# Shaping a nanobody against 8-oxo-dGTP diphosphatase

The target is an 8-oxo-dGTP diphosphatase from Planctomycetia, a type of enzyme that breaks down oxidized nucleotides before they enter DNA. The site of interest spans several of its beta strands and a neighbouring helix.

The target sequence, possibly one domain of the protein: MTPAEIAIAVVEHKGHFLVGERAAGAPLAGHREFPGGKVRSDESPALAAERECWEETGIRVRAQRELLVVEHDYPHGAVRLRFFKCQLASDDPPCAPFQWIERRQLATLRFPEANRAILNMLAADEHS

The starting nanobody: EVQLVESGGGLVQAGGSLRLSCVASGIISSNFAYAWYRQPPGNERDWVATISDSSTLLADSVKGRFTVSRDNAKNTLYLQMNSLEPEDTATYYCWDVNRNIWGQGTLVTVSS

Computed backbone of the complex, before any changes:
């Protein structure tokens, strides 16, 4: 059995990233998150990132390329996290709790441990 | 000071093979993840492969042609590239995911 696949939309616009907050009552409540969710059996991970972004945030995007793929171990099993660079496809404002967060502010926010690698990458991009 | 140094790049004809090395100045930790990226001329840096203590992951574009490995005794990561195509032309970088350290890159040019 393969690990569950999670597709994550990393949406950057003018130096800001689309970031939300996990709801009260959810695991890791109060932690920040990128839009994303489980890949369905009949869709590509790229399409899942686009779909999840729209469903959760109201923002339409197009997935451009994979930024990072890692596996993360949870007590219930491993998941494969696929992070896609996404470009805005519309001017719609994001739905709460999602908002645009400046690149440098990402380091000040609390994210789940599974996001450490992507956050490291996004911080390094400031200097390349 | 921890550094990563890539080597093994060069000019190769399409269909050929190269093995890239990434030598760490410090000890490679079995608990850490390491990755290979490539940046084609005039383009953004693309993910190629991730290696951890439990798995290896490869981009769809290189599956079946590339493999990734490590030799902890030599503090070295490898990227074996077979059946090379002109679209594989890029500067290849290794990345220590946990320490957030990038190498300086090694150029691979694949001629038709």
């Amino acid at each position: 059995m393969t690990p569950a696949e999670i597709a994550i939309a990393v949406v950057e616009h003018k130096g800001h990233f689309l970031v939300g907050e996990r709801a009260a009552g959810a695991p890791l409540a109060g932690h920040r998150e990128f839009p994303g969710g489980k890949v369905r059996s009949d869709e590509s991970p790229a399409l899942a990132a686009e779909r999840e972004c729209w469903e959760e945030t109201g923002i339409r995007v197009r997935a451009q390329r994979e930024l990072l793929v890692v596996e993360h171990d949870y007590p219930h099993g491993a998941v494969r996290l696929r992070f896609f660079k996404c470009q805005l496809a519309s001017d719609d404002p994001p739905c709460a709790p999602f908002q645009w967060i400046e690149r440098r502010q990402l380091a000040t926010l609390r994210f789940p441990e599974a996001n450490r690698a992507i956050l490291n990458m996004l911080a390094a991009d400031e200097h390349s | 000071e921890v550094q990563l140094v890539e080597s093994g790049g060069g000019l190769v004809q399409a269909g050929g093979s190269l093995r890239l090395s990434c030598v760490a100045s410090g000890i490679i930790s079995s608990n850490f993840a390491y990755a290979w990226y490539r940046q084609p001329p005039g383009n953004e840096r693309d993910w190629v492969a991730t290696i951890s203590d439990s798995s290896t992951l490869l981009a769809d574009s290189v599956k079946g042609r590339f493999t990734v490995s490590r030799d902890n005794a030599k503090n070295t990561l490898y990227l074996q590239m077979n059946s090379l195509e002109p679209e594989d032309t890029a500067t290849y970088y290794c990345w220590d995911v946990n320490r957030n350290i990038w190498g300086q890159g090694t150029l691979v040019t694949v001629s038709s």

Residues are numbered sequentially along each chain, without an antibody numbering scheme. Every structure here, and every gain, loss or tie, is a computed estimate rather than a measurement.

At the outset, the binder's Y37, W47, T50 and L57 lie along the target strand from L67 to E71. Its E44 and D46 form salt bridges with target R65, while its W95, V97 and N100 meet the target helix at A117, N120 and M121. Each step makes one swap in the baseline, meaning the best design so far, and is compared with it.

## CDR3 at the helix, CDR2 at the strand

What happens when N100W puts a tryptophan into CDR3? The design ranks far worse. The asparagine rests against target N120 and hydrogen bonds to its backbone, whereas the tryptophan variant has no reliable placement on the target. A large double ring may be too much for a spot that holds a small amide.

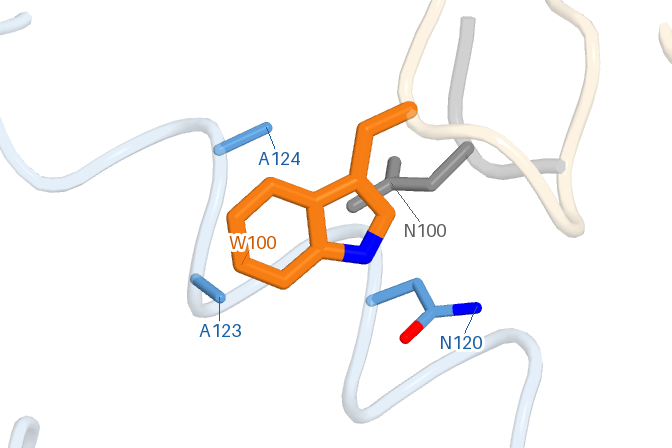
N100W near target N120, A123 and A124, with the old side chain in gray, the new one in orange and the target's residues in blue. Dashes in these pictures mark polar contacts in a single prediction; the discussion ignores those that don't recur across predictions.

How does T50K, in CDR2, compare? It scores below the baseline. The threonine hydrogen bonds to the backbone of target V69, and with lysine the arrangement of the complex becomes uncertain. A short side chain that reaches the target's backbone suggests close quarters, which may not suit a long, charged one.

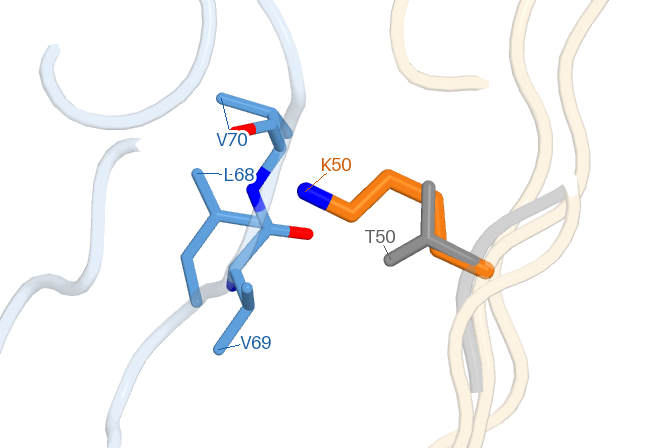
T50K laid onto the earlier design's pose, beside target L68, V69 and V70.

And if S55A removes a hydroxyl further along CDR2? The ranking is about the same. Serine only grazes target E71, while alanine settles its methyl group against that residue. The added contact brings no clear advantage, and the serine stays.

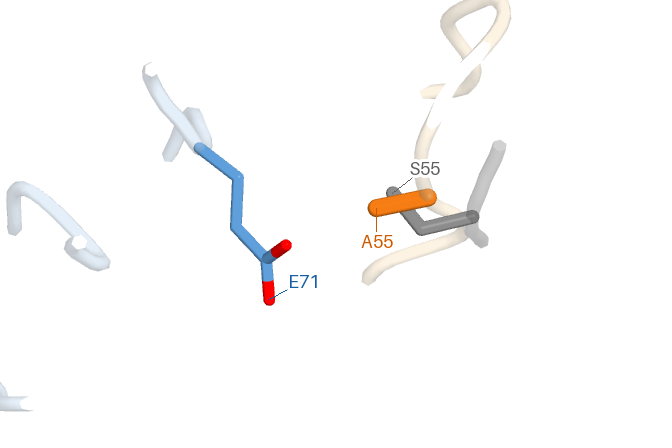
S55A beside target E71.

What does W95D, an acid in place of an aromatic ring at the base of CDR3, do? It scores far below the baseline. The tryptophan lies against target N120 and M121, and with aspartate no convincing complex emerges. The likely cost is twofold: a broad nonpolar surface disappears, and a charge that prefers water arrives near methionine.

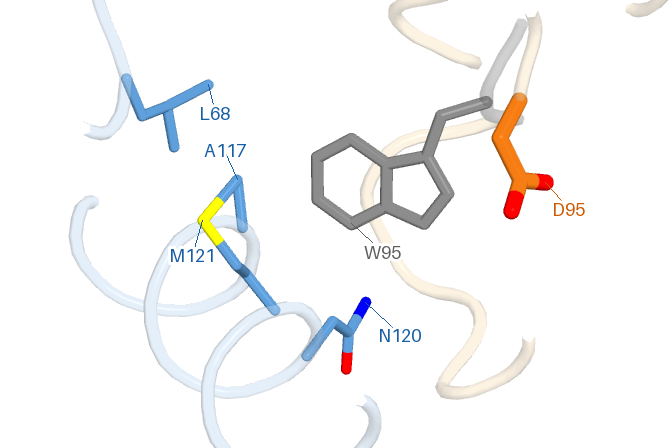
W95D overlaid on the earlier design's pose, with target L68, A117, N120 and M121.

## CDR1 and the neighbouring binding face

Where does Y34I, a change from tyrosine to isoleucine in CDR1, leave the design? It ranks better and becomes the baseline. Neither residue keeps a steady contact with the target. Elsewhere, binder W47 gains contact with target E66, and binder K63 is no longer close to the similarly charged target R82. Isoleucine may alter how the binding face sits, but the contacts at position 34 do not explain the gain.

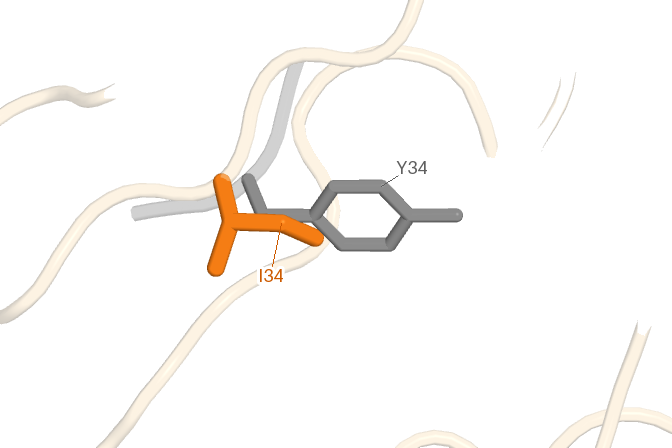
Y34I, with no target residue close enough to be drawn.

With I34 carried forward, how does W95Q fare? It ranks far worse. In this baseline the tryptophan touches target L68, N120 and M121, spanning strand and helix, while the glutamine variant cannot be placed with confidence. Glutamine is neutral, so charge alone is unlikely to explain the aspartate result. Both swaps remove the ring.

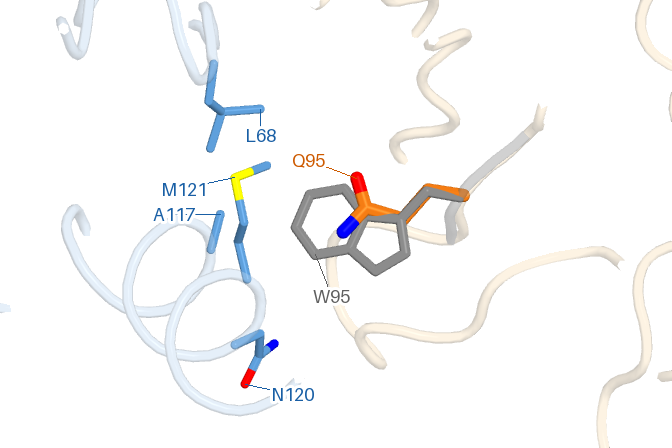
W95Q set onto the earlier design's pose, near target L68, A117, N120 and M121.

Suppose T50F brings an aromatic ring into CDR2: what follows? The design scores far below the baseline. Phenylalanine leans on target V70 but cannot make threonine's hydrogen bond to the V69 backbone, and binder W47 loses its contact with target E66. The ring's bulk may disturb the fit along the strand by more than its new contact repays.

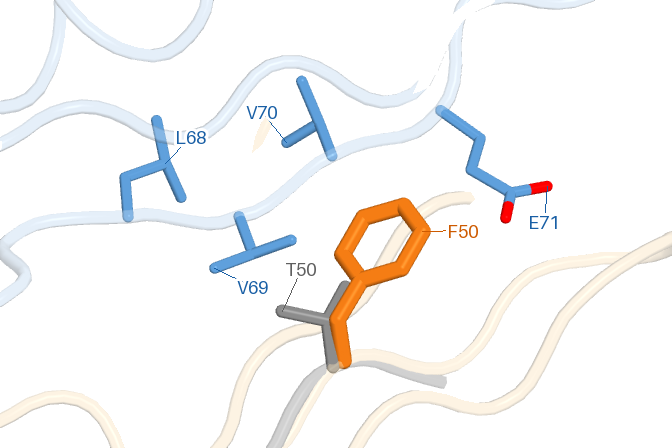
T50F alongside target L68, V69, V70 and E71.

## Polar and nonpolar contacts in CDR2 and CDR3

What comes of N98L, which makes a polar CDR3 residue nonpolar? It scores roughly level with the baseline and is not kept. Asparagine hydrogen bonds to target R116. Leucine instead rests against that arginine, and its backbone hydrogen bonds to target N120. One set of interactions seems to stand in for the other.

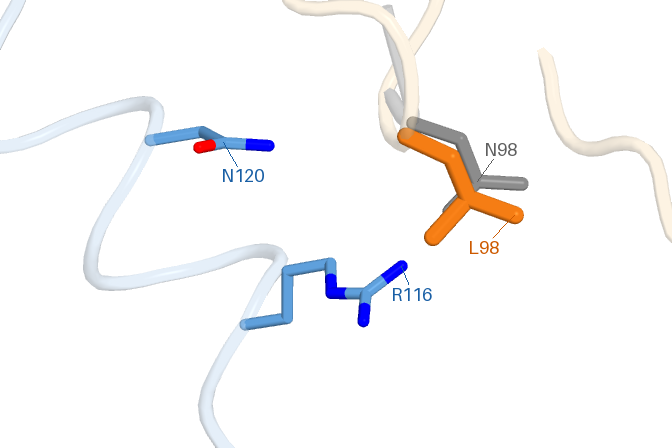
N98L with target R116 and N120.

How does the design respond when L57G removes a CDR2 side chain altogether? It ranks far worse. Leucine covers target V69, V70 and R80, and without it the binder finds no dependable position. Glycine offers no side chain to bury and makes the backbone more flexible, and either effect could contribute.

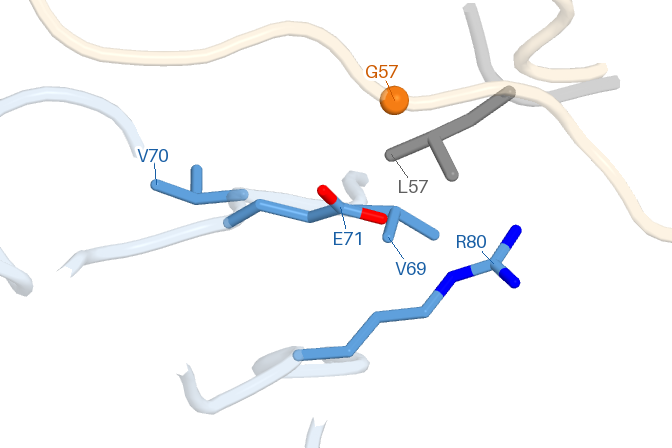
L57G facing target V69, V70, E71 and R80.

What about T50N, one small polar residue for another? This scores far below the baseline. Asparagine hydrogen bonds to the backbone of target V69 just as threonine does, so the contacts leave the drop unexplained. Threonine's branched shape, which favors strand conformations, may matter alongside the bond.

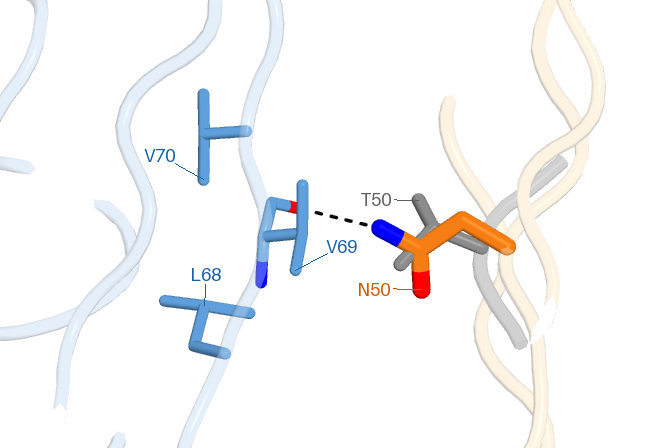
T50N next to target L68, V69 and V70.

Where does T50D, with a negative charge at the same position, land? It also ranks far worse. Threonine's bond to target V69 gives way to a complex with no trustworthy geometry. A charged aspartate cannot donate a hydrogen bond as a hydroxyl can, and it is costly to bury. Lysine, phenylalanine, asparagine and aspartate all lack threonine's combination of compact branching and a hydroxyl, which may be what this spot requires.

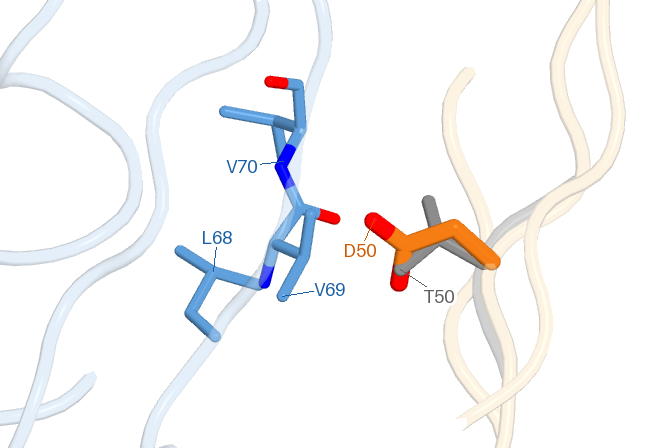
T50D placed on the earlier design's pose, with target L68, V69 and V70.

What does L57R, a long basic side chain in CDR2, bring? It scores far below the baseline. Leucine sits against target V69, V70 and R80, but the arginine variant has no well-defined seat. Repulsion from target R80 and nearby R82 is plausible, and arginine, like glycine, gives up leucine's nonpolar bulk.

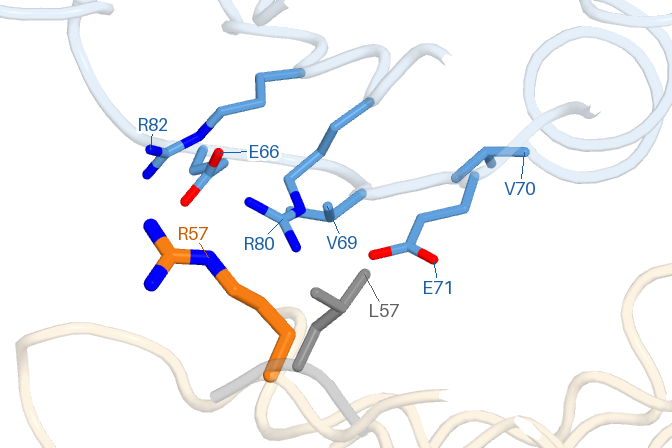
L57R among target E66, V69, V70, E71, R80 and R82.

And arginine in CDR3, through N98R? The design ranks far worse. Asparagine's hydrogen bond partner is target R116, so the swap brings one positive charge toward another, and the binder's placement becomes doubtful. Since leucine is tolerated here, charge or length is a likelier cause than the loss of that bond.

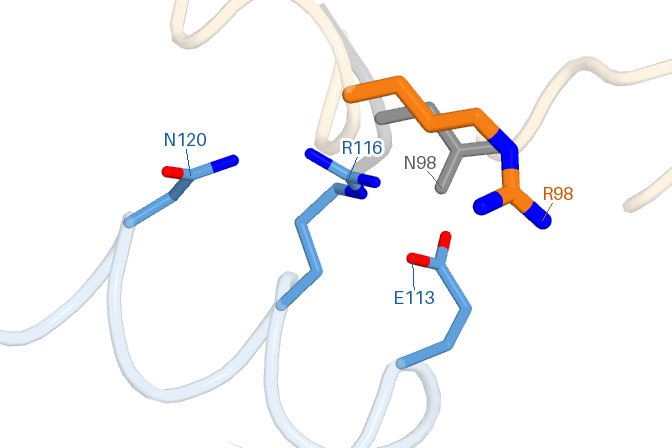
N98R near target E113, R116 and N120.

What is the effect of N100H, a small polar ring in CDR3? The ranking hardly moves, and asparagine remains. Both residues touch target N120 and hydrogen bond with it, and histidine also reaches A117. Around it, binder W95 trades target N120 for A117, while binder V97 loses both its contact with A117 and its backbone bond to N120. Gains and losses appear to cancel, and the position seems to accept a modest ring more readily than tryptophan.

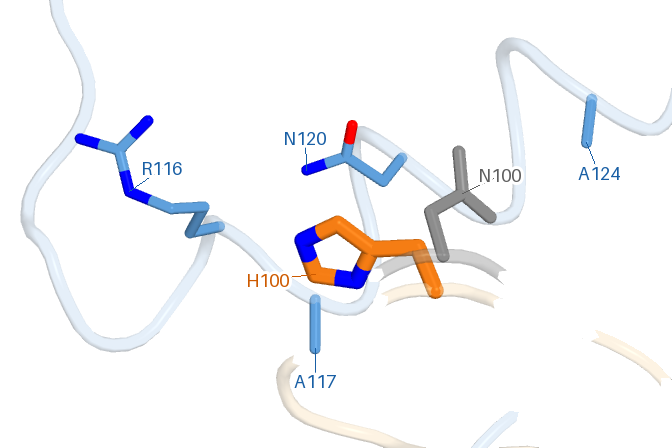
N100H beside target R116, A117, N120 and A124.

## Around target E71 and across to the helix

What happens when A33Q lengthens a CDR1 side chain? It scores above the baseline, and Q33 is carried forward with I34. Alanine has no lasting contact with the target, whereas glutamine lies against V70 and hydrogen bonds to the backbone of E71. Binder S54 also gains a hydrogen bond to E71.

Other contacts shift: binder W95 moves from target N120 to A117, binder V97 moves from A117 to V70, and binder L57 leaves V70. Glutamine probably helps by being long enough to bring its amide to the target strand.

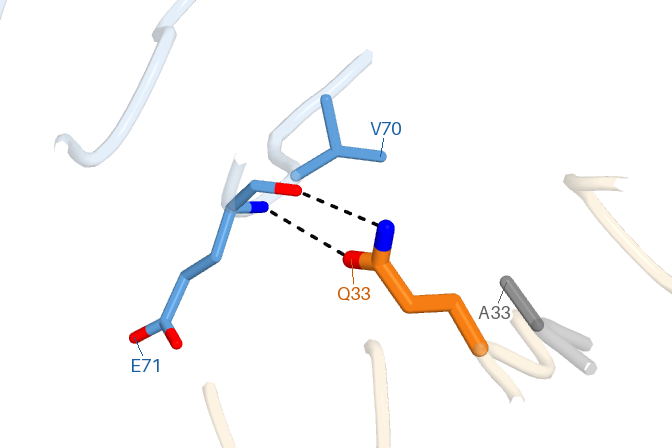
A33Q with target V70 and E71.

How does Q33G, at that same position, compare with the new baseline? It ranks worse. Glycine keeps none of glutamine's contacts, binder S54 loses its bond to target E71, and binder V97 leaves target V70. Binder W47 picks up target L68, and binder L57 picks up V70 and E71, apparently without making up the difference. Both alanine and glycine trail glutamine, which supports the idea that reach matters here.

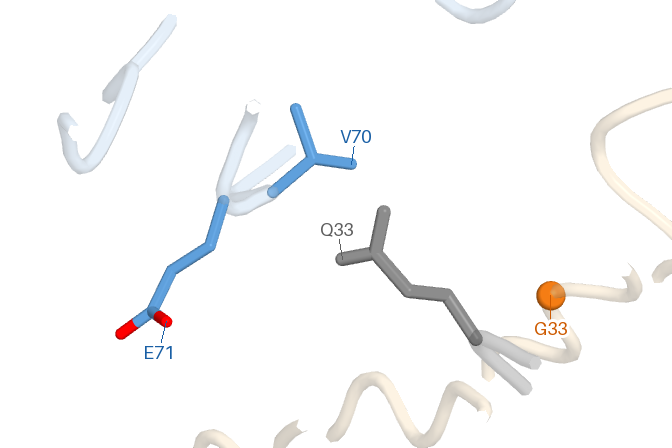
Q33G opposite target V70 and E71.

What if W95V puts a small hydrophobic residue at the base of CDR3? The result is far below the baseline. Tryptophan now rests on target A117 and M121, while valine makes no consistent contact with the target, although binder V97 gains one with target L68. Taken with aspartate and glutamine, this suggests that the position depends on the ring's size, and that being nonpolar is not enough.

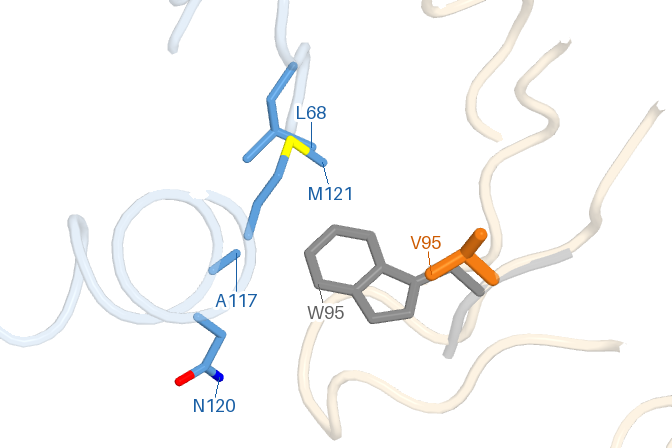
W95V with target L68, A117, N120 and M121.

How does L57F, an aromatic ring for an aliphatic side chain in CDR2, turn out? It ranks better and is kept. In this baseline leucine touches only target R80, whereas phenylalanine spreads over V69, E71 and R80. Binder Q33 adds side contact with target E71, and binder W47 with target L67. Against that, binder R45 loses its backbone bond to target R65, and binder E44 comes near the likewise negative target D125. A broad, uncharged ring probably covers this patch better than leucine, glycine or arginine can.

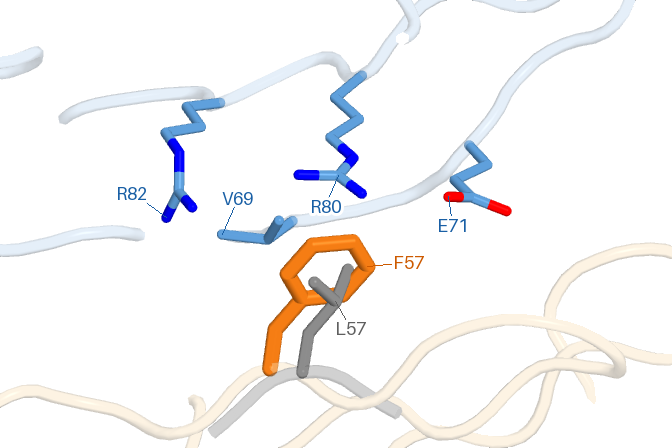
L57F beside target V69, E71, R80 and R82.

## The interface as a whole

The best design carries A33Q, Y34I and L57F. It ranks far better than the starting nanobody, and its interface is predicted with confidence.

Its sequence: EVQLVESGGGLVQAGGSLRLSCVASGIISSNFQIAWYRQPPGNERDWVATISDSSTFLADSVKGRFTVSRDNAKNTLYLQMNSLEPEDTATYYCWDVNRNIWGQGTLVTVSS

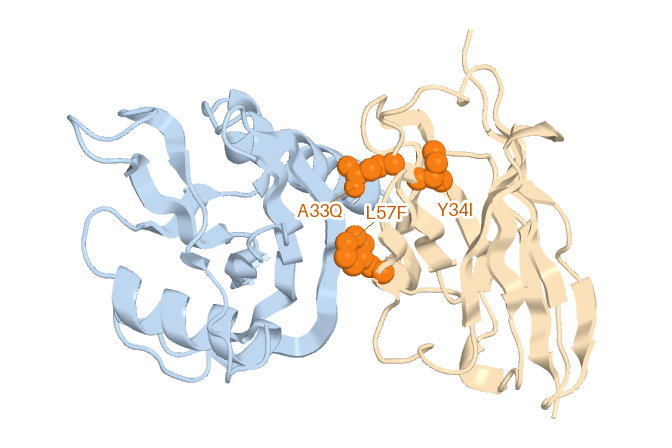
The whole final complex, with the target in pale blue, the binder in pale orange and the side chains that differ from the start as orange spheres.

So what does this target want from a binder? Along its strands, the predictions favor hydrogen bonds to the backbone with nonpolar cover beside them. That means threonine at binder position 50 for target V69, glutamine at 33 to reach E71, and phenylalanine at 57 over V69, E71 and R80. At the helix they favor tryptophan at binder position 95, spanning target L68, A117, N120 and M121. Isoleucine is preferred to tyrosine at 34, apparently through an indirect effect.

The binder's framework completes the modelled interface, though no swap tests it. Y37 bonds to the backbone of target L67, W47 lies along target E66 to V69, and E44 and D46 pair with target R65, with E44 also reaching K85.

Alanine at binder position 55, leucine at 98 and histidine at 100 are each tolerated without clear benefit. The predictions argue against shrinking W95, against glycine at 33 or 57, and against tryptophan at 100. They also disfavor arginine at 57 or 98, where the target presents arginines of its own, and every replacement tried for T50, even one that keeps its hydrogen bond.